The target is a helix-turn-helix domain-containing protein from Clostridia.

Target sequence: MYDDKAKIRDELIMTLTAELPVMRARLGMSQEVMASAIGVSRQTYSAIETRTKKMSWTMFMALIAVLDMNEATSVMLDQIPDFIQTIRQLTEKK

Starting antibody Fv, numbered sequentially along each chain: VH: EVQLQQSGTVLARPGTSVKMSCKASGYTFTLYFMHWVKQRPGQGLEWIGSINTEDGKTNYKQKFKGKAKLTAVTSASTAYMEVNSLTNEDSAVYYCTRGTPSSGFDYWGQGTLVTVSA VL: DIQMTQTTSSLSASLGDRVTIGCRASQDVRNFLNWYQQKPDGAVRLLIYYASNLESGVPSRFSGSGSGTHFSLTISNLEQEDIGTYFCHQGYSYVRTFGSGTKLEIK

A model of the two together, with the target as the first chain:
């Protein structure tokens, strides 16, 4: 059986990973500050941005929380078509 | 295997409406938006609109607002598009296609040919 | 609406050639740029998404590059089945737009 949710999570992760340096810069945050905000080491965070380590789903959700709580980056997330609504569909109880 | 199976060719008279279908299989219908694309003979692709297959909310290109109506029936994994007040400008192949979070369209239906003539 | 321009409307090349198809956006679309192949029978297939990611099942001789407003699709080692029309597509705004297409013929 094909796991649609895993495929969707991977595409969400890929998209966020690629946009992350621009969004972090929009917030004026260093990699160290962002890493601290989501509870990981700076080395782990840097590895995510350089794509030497794949972002986990829990890290994805932590980053979304940080970015969505700030108006400047919340607007950027909303501009990506189908992005935020797809996250809601994956995480809502039915 | 993901498939989008579209309804068959339509011959229609001006001023009437047509409703075409797009039946999805091989994936969870409500996890993906469905998009519709128009292609007039010998021409390029034009986006019509999208529907959130879970809650039915739609977005349309301005020129298609009031002209096209997108709906979905989740229990049947089927999306529909109705085009009203048909004119020759509506003669085209219409595709349904699945939208992804990276904004690409990863699977396409085979197309529904609509021909409008008196 | 964001205008997508493909200045080359048709292209003729030989088997084994390397061809590059360009696409220009009227405003910054970041990396939200996708490439599609339409076969002569009308079938449409995603080739490249998010500017440079190869869709699963697409031959590795296809590659995409660019960001912002300038993008290109490269087909290496051209094969007979590559005949068709290639469209770029921006997904940055909720109103999606496509380039006018580049028809590829094998001579």
């Amino acid at each position: 059986m094909y796991d649609d949710k895993a495929k969707i999570r991977d595409e969400l992760i890929m998209t966020l990973t690629a946009e992350l340096p621009v969004m972090r810069a929009r917030l004026g945050m260093s990699q160290e500050v962002m890493a601290s905000a989501i509870g990981v080491s700076r080395q782990t965070y840097s590895a995510i941005e350089t794509r030497t380590k794949k972002m986990s789903w829990t890290m994805f959700m932590a980053l979304i929380a940080v970015l969505d709580m700030n108006e400047a980056t919340s607007v950027m997330l909303d501009q990506i078509p189908d992005f935020i609504q797809t996250i809601r569909q994956l995480t809502e109880k039915k | 295997e993901v498939q989008l199976q579209q309804s068959g060719t339509v011959l229609a008279r001006p001023g009437t409406s047509v409703k075409m279908s797009c039946k999805a299989s091989g994936y969870t219908f409500t996890l993906y938006f469905m998009h519709w694309v128009k292609q007039r003979p010998g021409q390029g692709l034009e986006w019509i609109g999208s529907i959130n297959t879970e809650d039915g909310k739609t977005n349309y290109k301005q020129k298609f607002k009031g002209k096209a109506k997108l709906t979905a029936v989740t229990s049947a994994s089927t999306a529909y598009m109705e085009v009203n007040s048909l004119t020759n400008e509506d003669s085209a192949v219409y595709y349904c296609t699945r939208g992804t979070p990276s904004s690409g369209f990863d699977y396409w239906g085979q197309g529904t040919l609509v021909t409008v003539s008196a | 609406d964001i205008q997508m321009t493909q200045t080359t409307s048709s292209l003729s090349a030989s088997l084994g050639d390397r061809v590059t198809i360009g696409c220009r956006a009227s405003q910054d679309v970041r990396n939200f740029l996708n490439w599609y192949q339409q076969k002569p029978d009308g079938a449409v297939r995603l080739l490249i998404y998010y500017a440079s990611n190869l869709e699963s099942g697409v031959p590795s001789r296809f590659s995409g590059s660019g960001s912002g407003t300038h993008f290109s699709l490269t087909i290496s080692n051209l094969e007979q089945e590559d005949i068709g029309t290639y469209f770029c597509h921006q997904g940055y705004s909720y109103v999606r737009t496509f380039g006018s297409g580049t028809k590829l013929e094998i001579k």

Every structure and every change in binding described here is computed, and none has been measured.

## Variant 1

The edits are S to Y at heavy position 102 and Y to H at light position 94. Heavy S102 hydrogen-bonds to target E11, while light Y94 only grazes target P81. This variant's predicted affinity rises above that of the starting design, making it the running best.

Heavy Y102 rests against target E11 and M14. Light H94 meets target P81 and hydrogen-bonds to the backbone of D78. Together these gains seem to outweigh a lost salt bridge between heavy D106 and target K7.

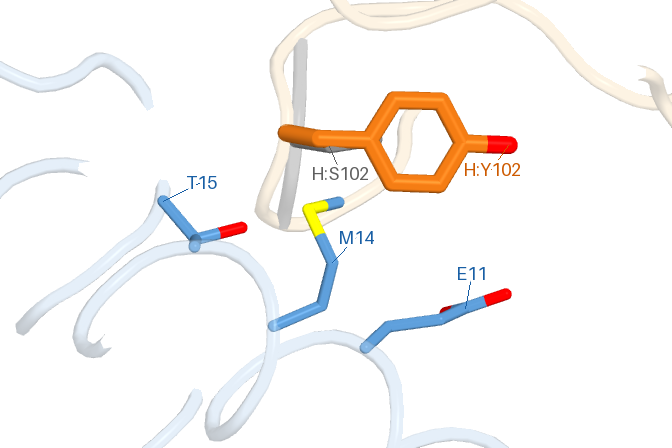
S to Y at heavy 102 beside target E11, M14 and T15, with the old side chain gray, the new one orange and target residues blue. Dashes in these pictures mark polar contacts in a single prediction; the discussion ignores those that don't recur across predictions.

## Variant 2

Next come S to P at heavy position 103 and R to G at light position 30. The serine brushes target I80 and P81, and the arginine forms a salt bridge with target E19 and touches V22. If you make these edits, predicted binding goes down, so neither is kept.

Proline fits more closely against target I80 and P81, but glycine holds no lasting contact. Losing the charge pair is a plausible cause, though proline's rigid backbone may also cost something.

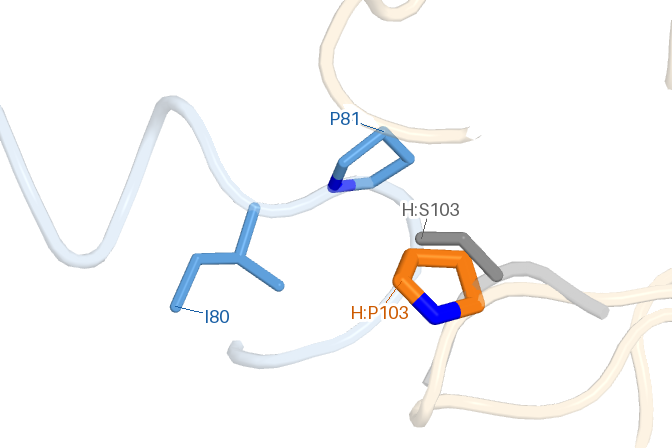
S to P at heavy 103, with target I80 and P81.

## Variant 3

This variant combines H to N at heavy position 35 with P to Y at heavy position 101. The histidine hydrogen-bonds to target D82, and the proline, in CDR-H3, lies against target I8, E11 and L12. Swapped into the running best, the pair severely impairs predicted binding and is dropped.

No reliable bound structure emerges, so there are no new contacts to read. A bulky tyrosine may not fit where proline sat, but either edit could be responsible.

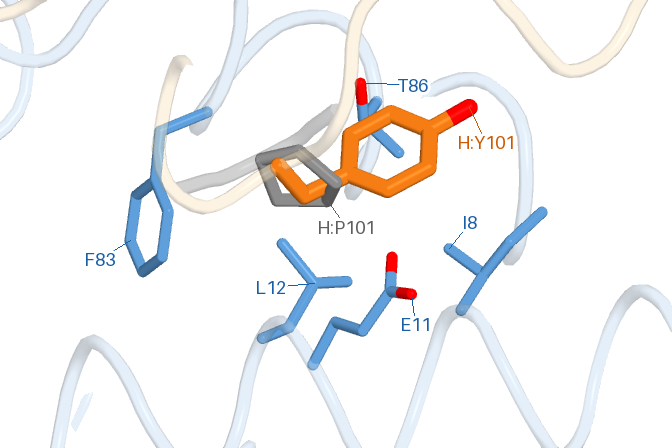
P to Y at heavy 101, with target I8, E11, L12, F83 and T86.

## Variant 4

The edit is E to Y at heavy position 54, in CDR-H2, where glutamate touches target Q89 and forms a salt bridge with K94. The variant's modelled affinity rises above the running best, and the edit is carried forward.

Tyrosine lies against both target residues, and heavy T30 gains a backbone hydrogen bond to target Q89, although heavy P101 loses touch with target I8. A broad ring against these long side chains may be worth more than the charge pair.

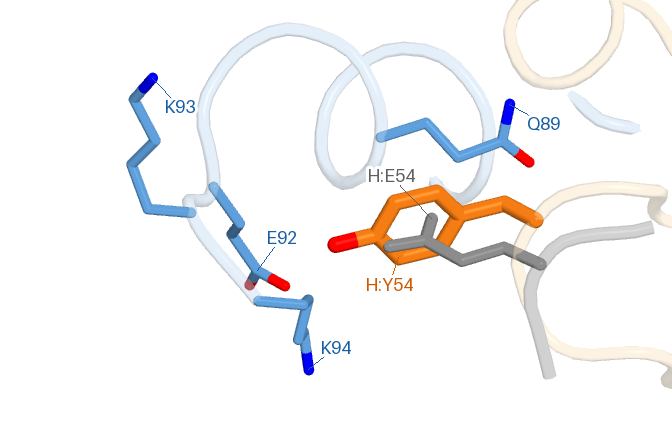
E to Y at heavy 54, with target Q89, E92, K93 and K94.

## Variant 5

Here we have D to L at heavy position 55 and S to W at light position 93. The aspartate has no stable contact, and the serine only skims target P81. If you make both edits, binding is predicted to go up, and this becomes the running best.

Light W93 settles against target Q79, while heavy L55 just reaches target Q85. The tryptophan's added surface is the more visible explanation, but the two contributions cannot be separated.

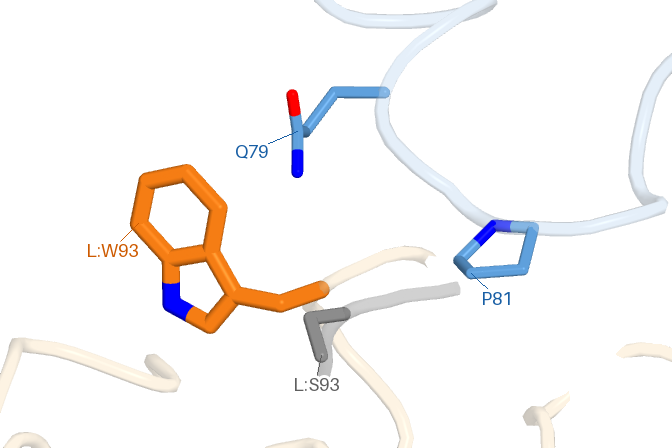
S to W at light 93, with target Q79 and P81.

## Variant 6

The edit is Y to I at heavy position 102, whose ring lies against target E11 and M14. Swapped into the running best, it impairs computed binding, so tyrosine stays.

Isoleucine touches the same two residues, and heavy Y32 even gains a hydrogen bond to target D4. The contacts do not explain the loss, though a flat ring may cover this helix better than a branched chain.

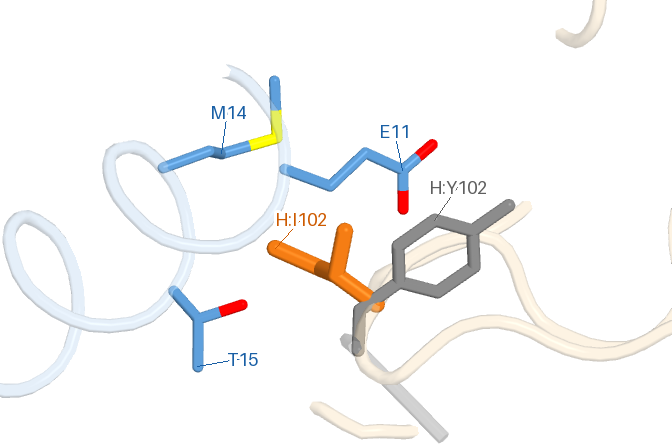
Y to I at heavy 102, with target E11, M14 and T15.

## Variant 7

Now take R to H at light position 96, in CDR-L3. The arginine rests on target P81 and forms a salt bridge with D82. The variant's predicted affinity sinks far below the running best, and arginine is retained.

Histidine scarcely reaches target P81, the salt bridge disappears, and light Y92 loses its backbone hydrogen bond to target Q79. Shorter and mostly uncharged, histidine probably cannot give target D82 the positive partner it needs.

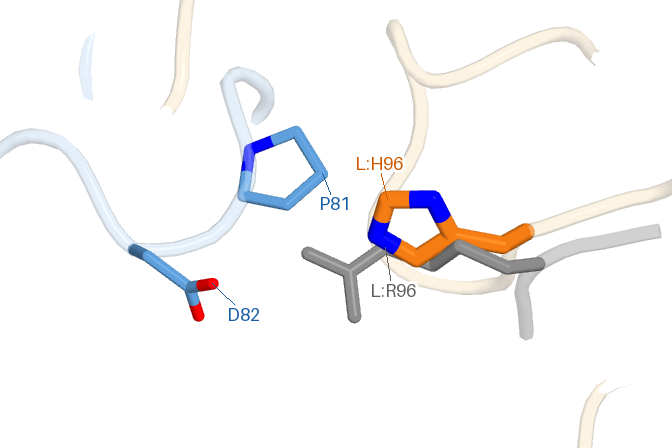
R to H at light 96, with target P81 and D82.

## Variant 8

S to P at heavy position 103 is now paired with Y to A at light position 92. The serine grazes target P81, while the tyrosine lies against target Q79 and shares a backbone hydrogen bond with it. If you make these edits, modelled binding goes down, and both are set aside.

Proline again meets target I80 and P81, but alanine makes only glancing contact with Q79 and P81. The missing ring may explain the decline. However, both variants containing heavy P103 lose ground, so proline remains a suspect.

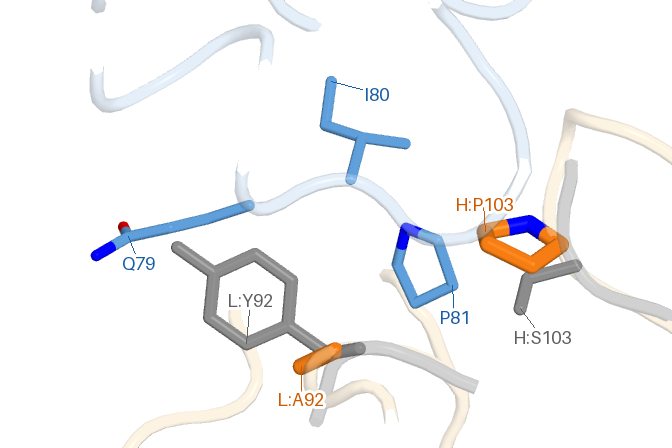
Y to A at light 92 and S to P at heavy 103, with target Q79, I80 and P81.

## Variant 9

The edits are S to R at heavy position 103 and R to Y at light position 30. Heavy S103 lightly touches target P81, and light R30 pairs with target E19. Swapped into the running best, they sharply impair predicted binding and are not kept.

Heavy R103 gains a salt bridge to target E11, but light Y30 finds no steady partner, and light Y92 loses its backbone hydrogen bond to target Q79. The new charge pair apparently cannot make up for these losses.

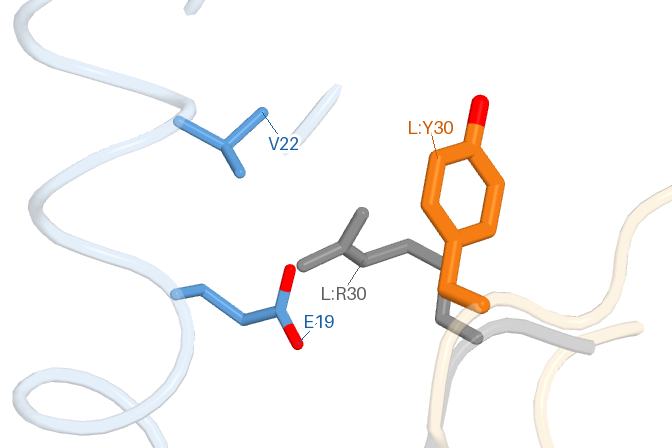
R to Y at light 30, with target E19 and V22.

## Variant 10

Consider N to F at heavy position 52, where asparagine hydrogen-bonds to target Q89. The variant's expected affinity sinks below the running best, so asparagine remains.

Phenylalanine lies against target Q85 and Q89, and heavy Y102 and S103 gain backbone hydrogen bonds to target E11. The ring cannot replace the amide's hydrogen bond, however, which suggests that this spot rewards a small polar partner over bulk.

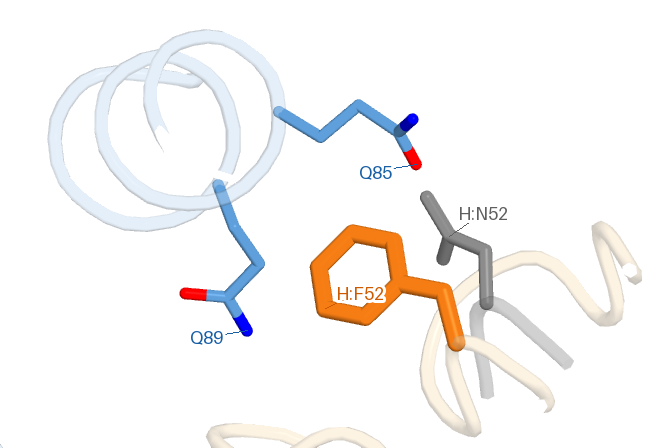
N to F at heavy 52, with target Q85 and Q89.

## Variant 11

This variant has Y to S at heavy position 32 and S to R at heavy position 103. The tyrosine rests on target I8, and the serine brushes target P81. If you make both edits, predicted binding stays about where it was, and the running best is unchanged.

Heavy S32 hardly reaches target I8, while heavy R103 again forms a salt bridge with target E11. A loss and a gain may cancel, or both may be small. This hints that light Y30 is the costlier edit in variant 9.

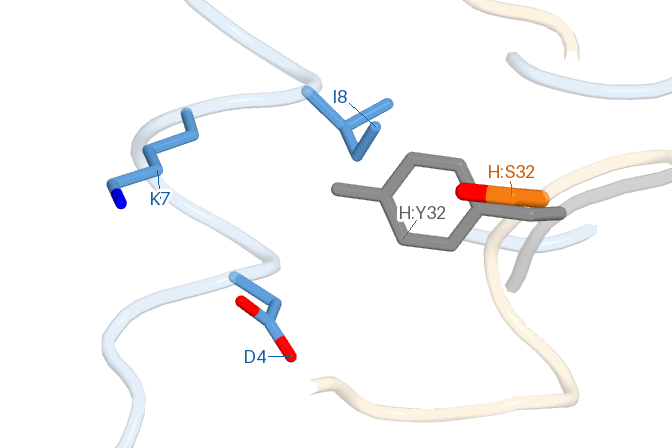
Y to S at heavy 32, with target D4, K7 and I8.

## Variant 12

Next are Y to I at heavy position 32 and R to Y at light position 30. The old residues contact target I8 and E19, respectively. Swapped into the running best, the edits greatly impair computed binding and are discarded.

The modelled complex is too uncertain to supply contacts. Still, every variant that removes light R30 fares worse, which points to its salt bridge, although that residue is never edited alone.

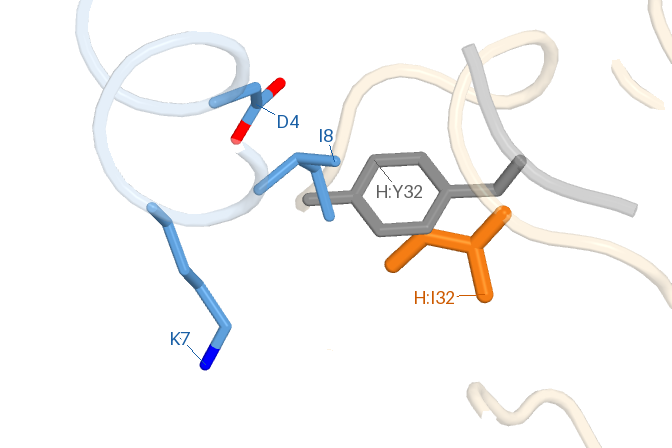
Y to I at heavy 32, with target D4, K7 and I8.

## Variant 13

The edits are T to D at heavy position 30 and Y to L at light position 50. The threonine has a backbone hydrogen bond to target Q89. The tyrosine covers target M14 and A18 and hydrogen-bonds to E19. This variant's predicted affinity rises above the running best, and both edits are carried forward.

Heavy D30 forms a salt bridge with target K93, which heavy L31 now also touches. Light L50 keeps only target M14, a contact that heavy Y102 loses. The new charge pair may drive the gain, though leucine is also a natural neighbor for a nonpolar methionine.

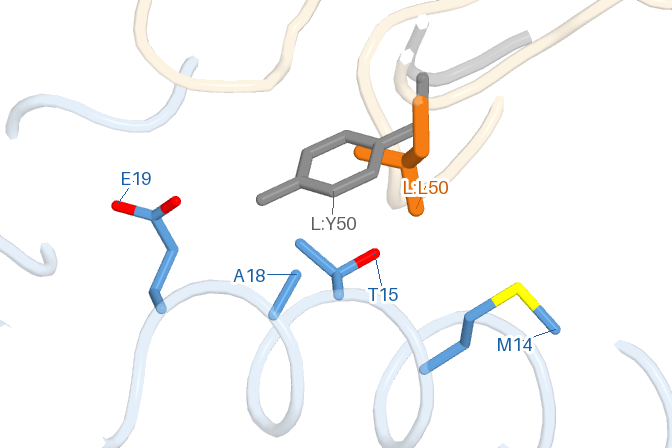
Y to L at light 50, with target M14, T15, A18 and E19.

## Variant 14

Now take Y to W at heavy position 32, where tyrosine lies against target D4 and I8. If you make this edit, modelled binding stays roughly level, so tyrosine is kept.

Tryptophan preserves both contacts and adds target K7. Read alongside variant 11, this suggests a position where extra size earns little.

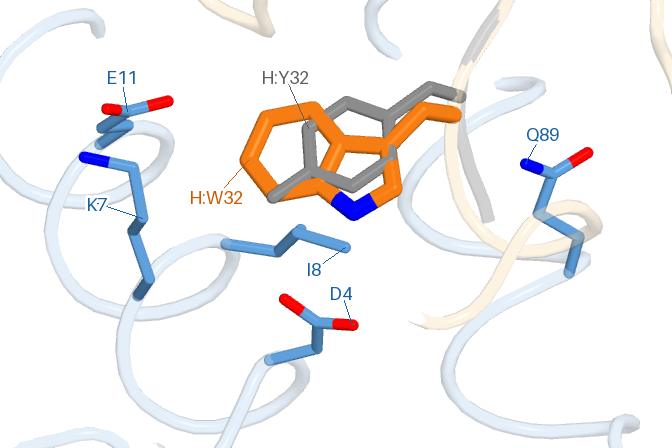
Y to W at heavy 32, with target D4, K7, I8, E11 and Q89.

## Variant 15

Here H to F at heavy position 35 accompanies Y to Q at light position 49. The histidine now only grazes target D82, and the tyrosine, a framework residue, rests on target M14. Swapped into the running best, the pair strongly impairs predicted binding and is left out.

Phenylalanine makes no stable contact, while glutamine still touches target M14. Heavy D30 switches its salt bridge from target K93 to K94, suggesting a shifted fit. Poorer nonpolar cover for the methionine or the loss of polarity at heavy 35 could contribute.

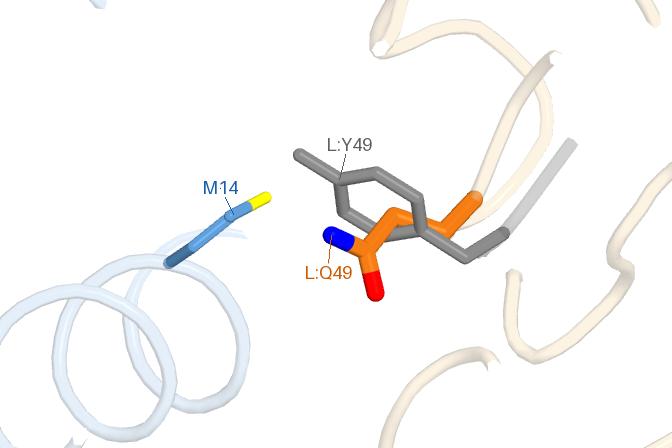
Y to Q at light 49, with target M14.

## Variant 16

The edits are F to Y at heavy position 33 and Y to G at light position 49. The phenylalanine lies against target D82 and Q85, and the tyrosine against target M14. The variant's computed affinity sinks far below the running best, and neither edit is kept.

Heavy Y33 retains only target D82, light G49 lets go of target M14, and heavy D30 and L31 lose target K93. As in variant 15, removing the light Y49 ring is a likely cause, though the added hydroxyl at heavy 33 may also fit poorly.

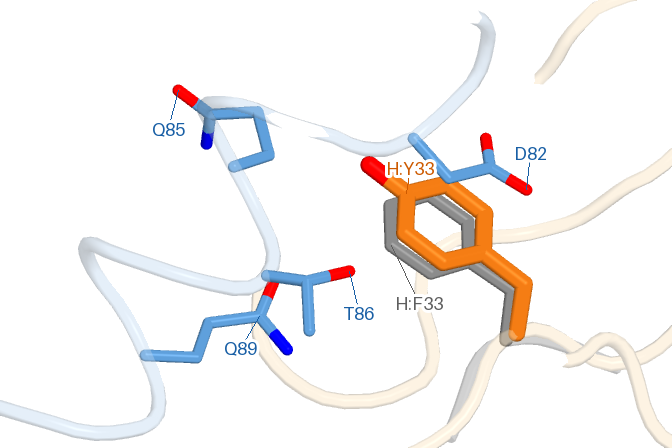
F to Y at heavy 33, with target D82, Q85, T86 and Q89.

## Variant 17

This variant pairs N to G at light position 31 with L to F at light position 50. The asparagine skims target A18 and E19, and the leucine sits against target M14. If you make these edits, predicted binding goes down steeply, so the running best stands.

Glycine has no lasting contact, phenylalanine still meets target M14, and heavy D30 again trades target K93 for K94. These contacts do not readily explain so large a loss. Since light 50 accommodates tyrosine in earlier variants, glycine loosening CDR-L1 is one possibility.

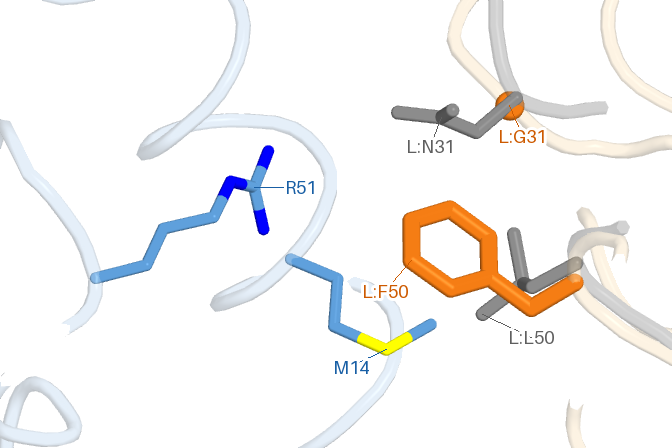
L to F at light 50 and N to G at light 31, with target M14 and R51 and the old binder overlaid on the new pose.

## What this target wants

The best design overall is variant 13, predicted to bind far better than the start. It carries heavy D30, Y54, L55 and Y102, and light L50, W93 and H94.

Final sequence: VH: EVQLQQSGTVLARPGTSVKMSCKASGYTFDLYFMHWVKQRPGQGLEWIGSINTYLGKTNYKQKFKGKAKLTAVTSASTAYMEVNSLTNEDSAVYYCTRGTPYSGFDYWGQGTLVTVSA VL: DIQMTQTTSSLSASLGDRVTIGCRASQDVRNFLNWYQQKPDGAVRLLIYLASNLESGVPSRFSGSGSGTHFSLTISNLEQEDIGTYFCHQGYWHVRTFGSGTKLEIK

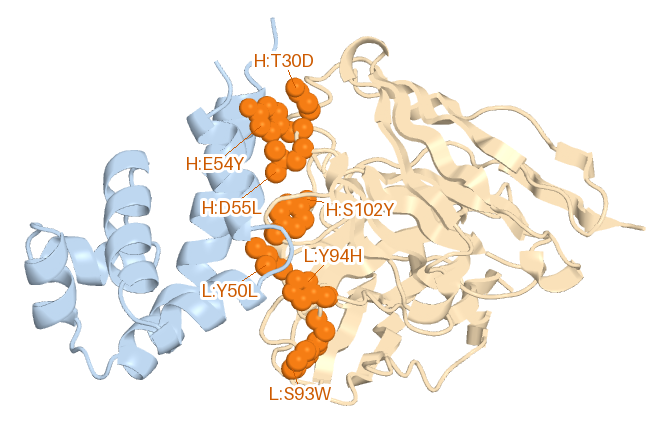
The final complex, with the target pale blue, the binder pale orange and side chains that differ from the start as orange spheres.

The predictions favor long, positive side chains facing two target acids: light R96 at D82 and, on less direct evidence, light R30 at E19. They also favor aromatic rings at heavy 102, against target E11, and heavy 54, against target Q89 and K93. Heavy 52 does better with a hydrogen-bonding amide beside target Q85 and Q89.

Paired edits give more tentative support to an acid at heavy 30 for target K93, light Y49 and L50 around target M14, and rings at light 92 to 94 near target Q79 and P81. They also favor leaving heavy F33, H35 and P101 and light N31 in place.

The edits to avoid, by these predictions, are those that remove either light-chain arginine, strip the ring from light 49, light 92 or heavy 102, or trade the amide at heavy 52 for nonpolar bulk. Edits at heavy 32 and 103 bring no predicted gain in the variants tried, even when they add contacts.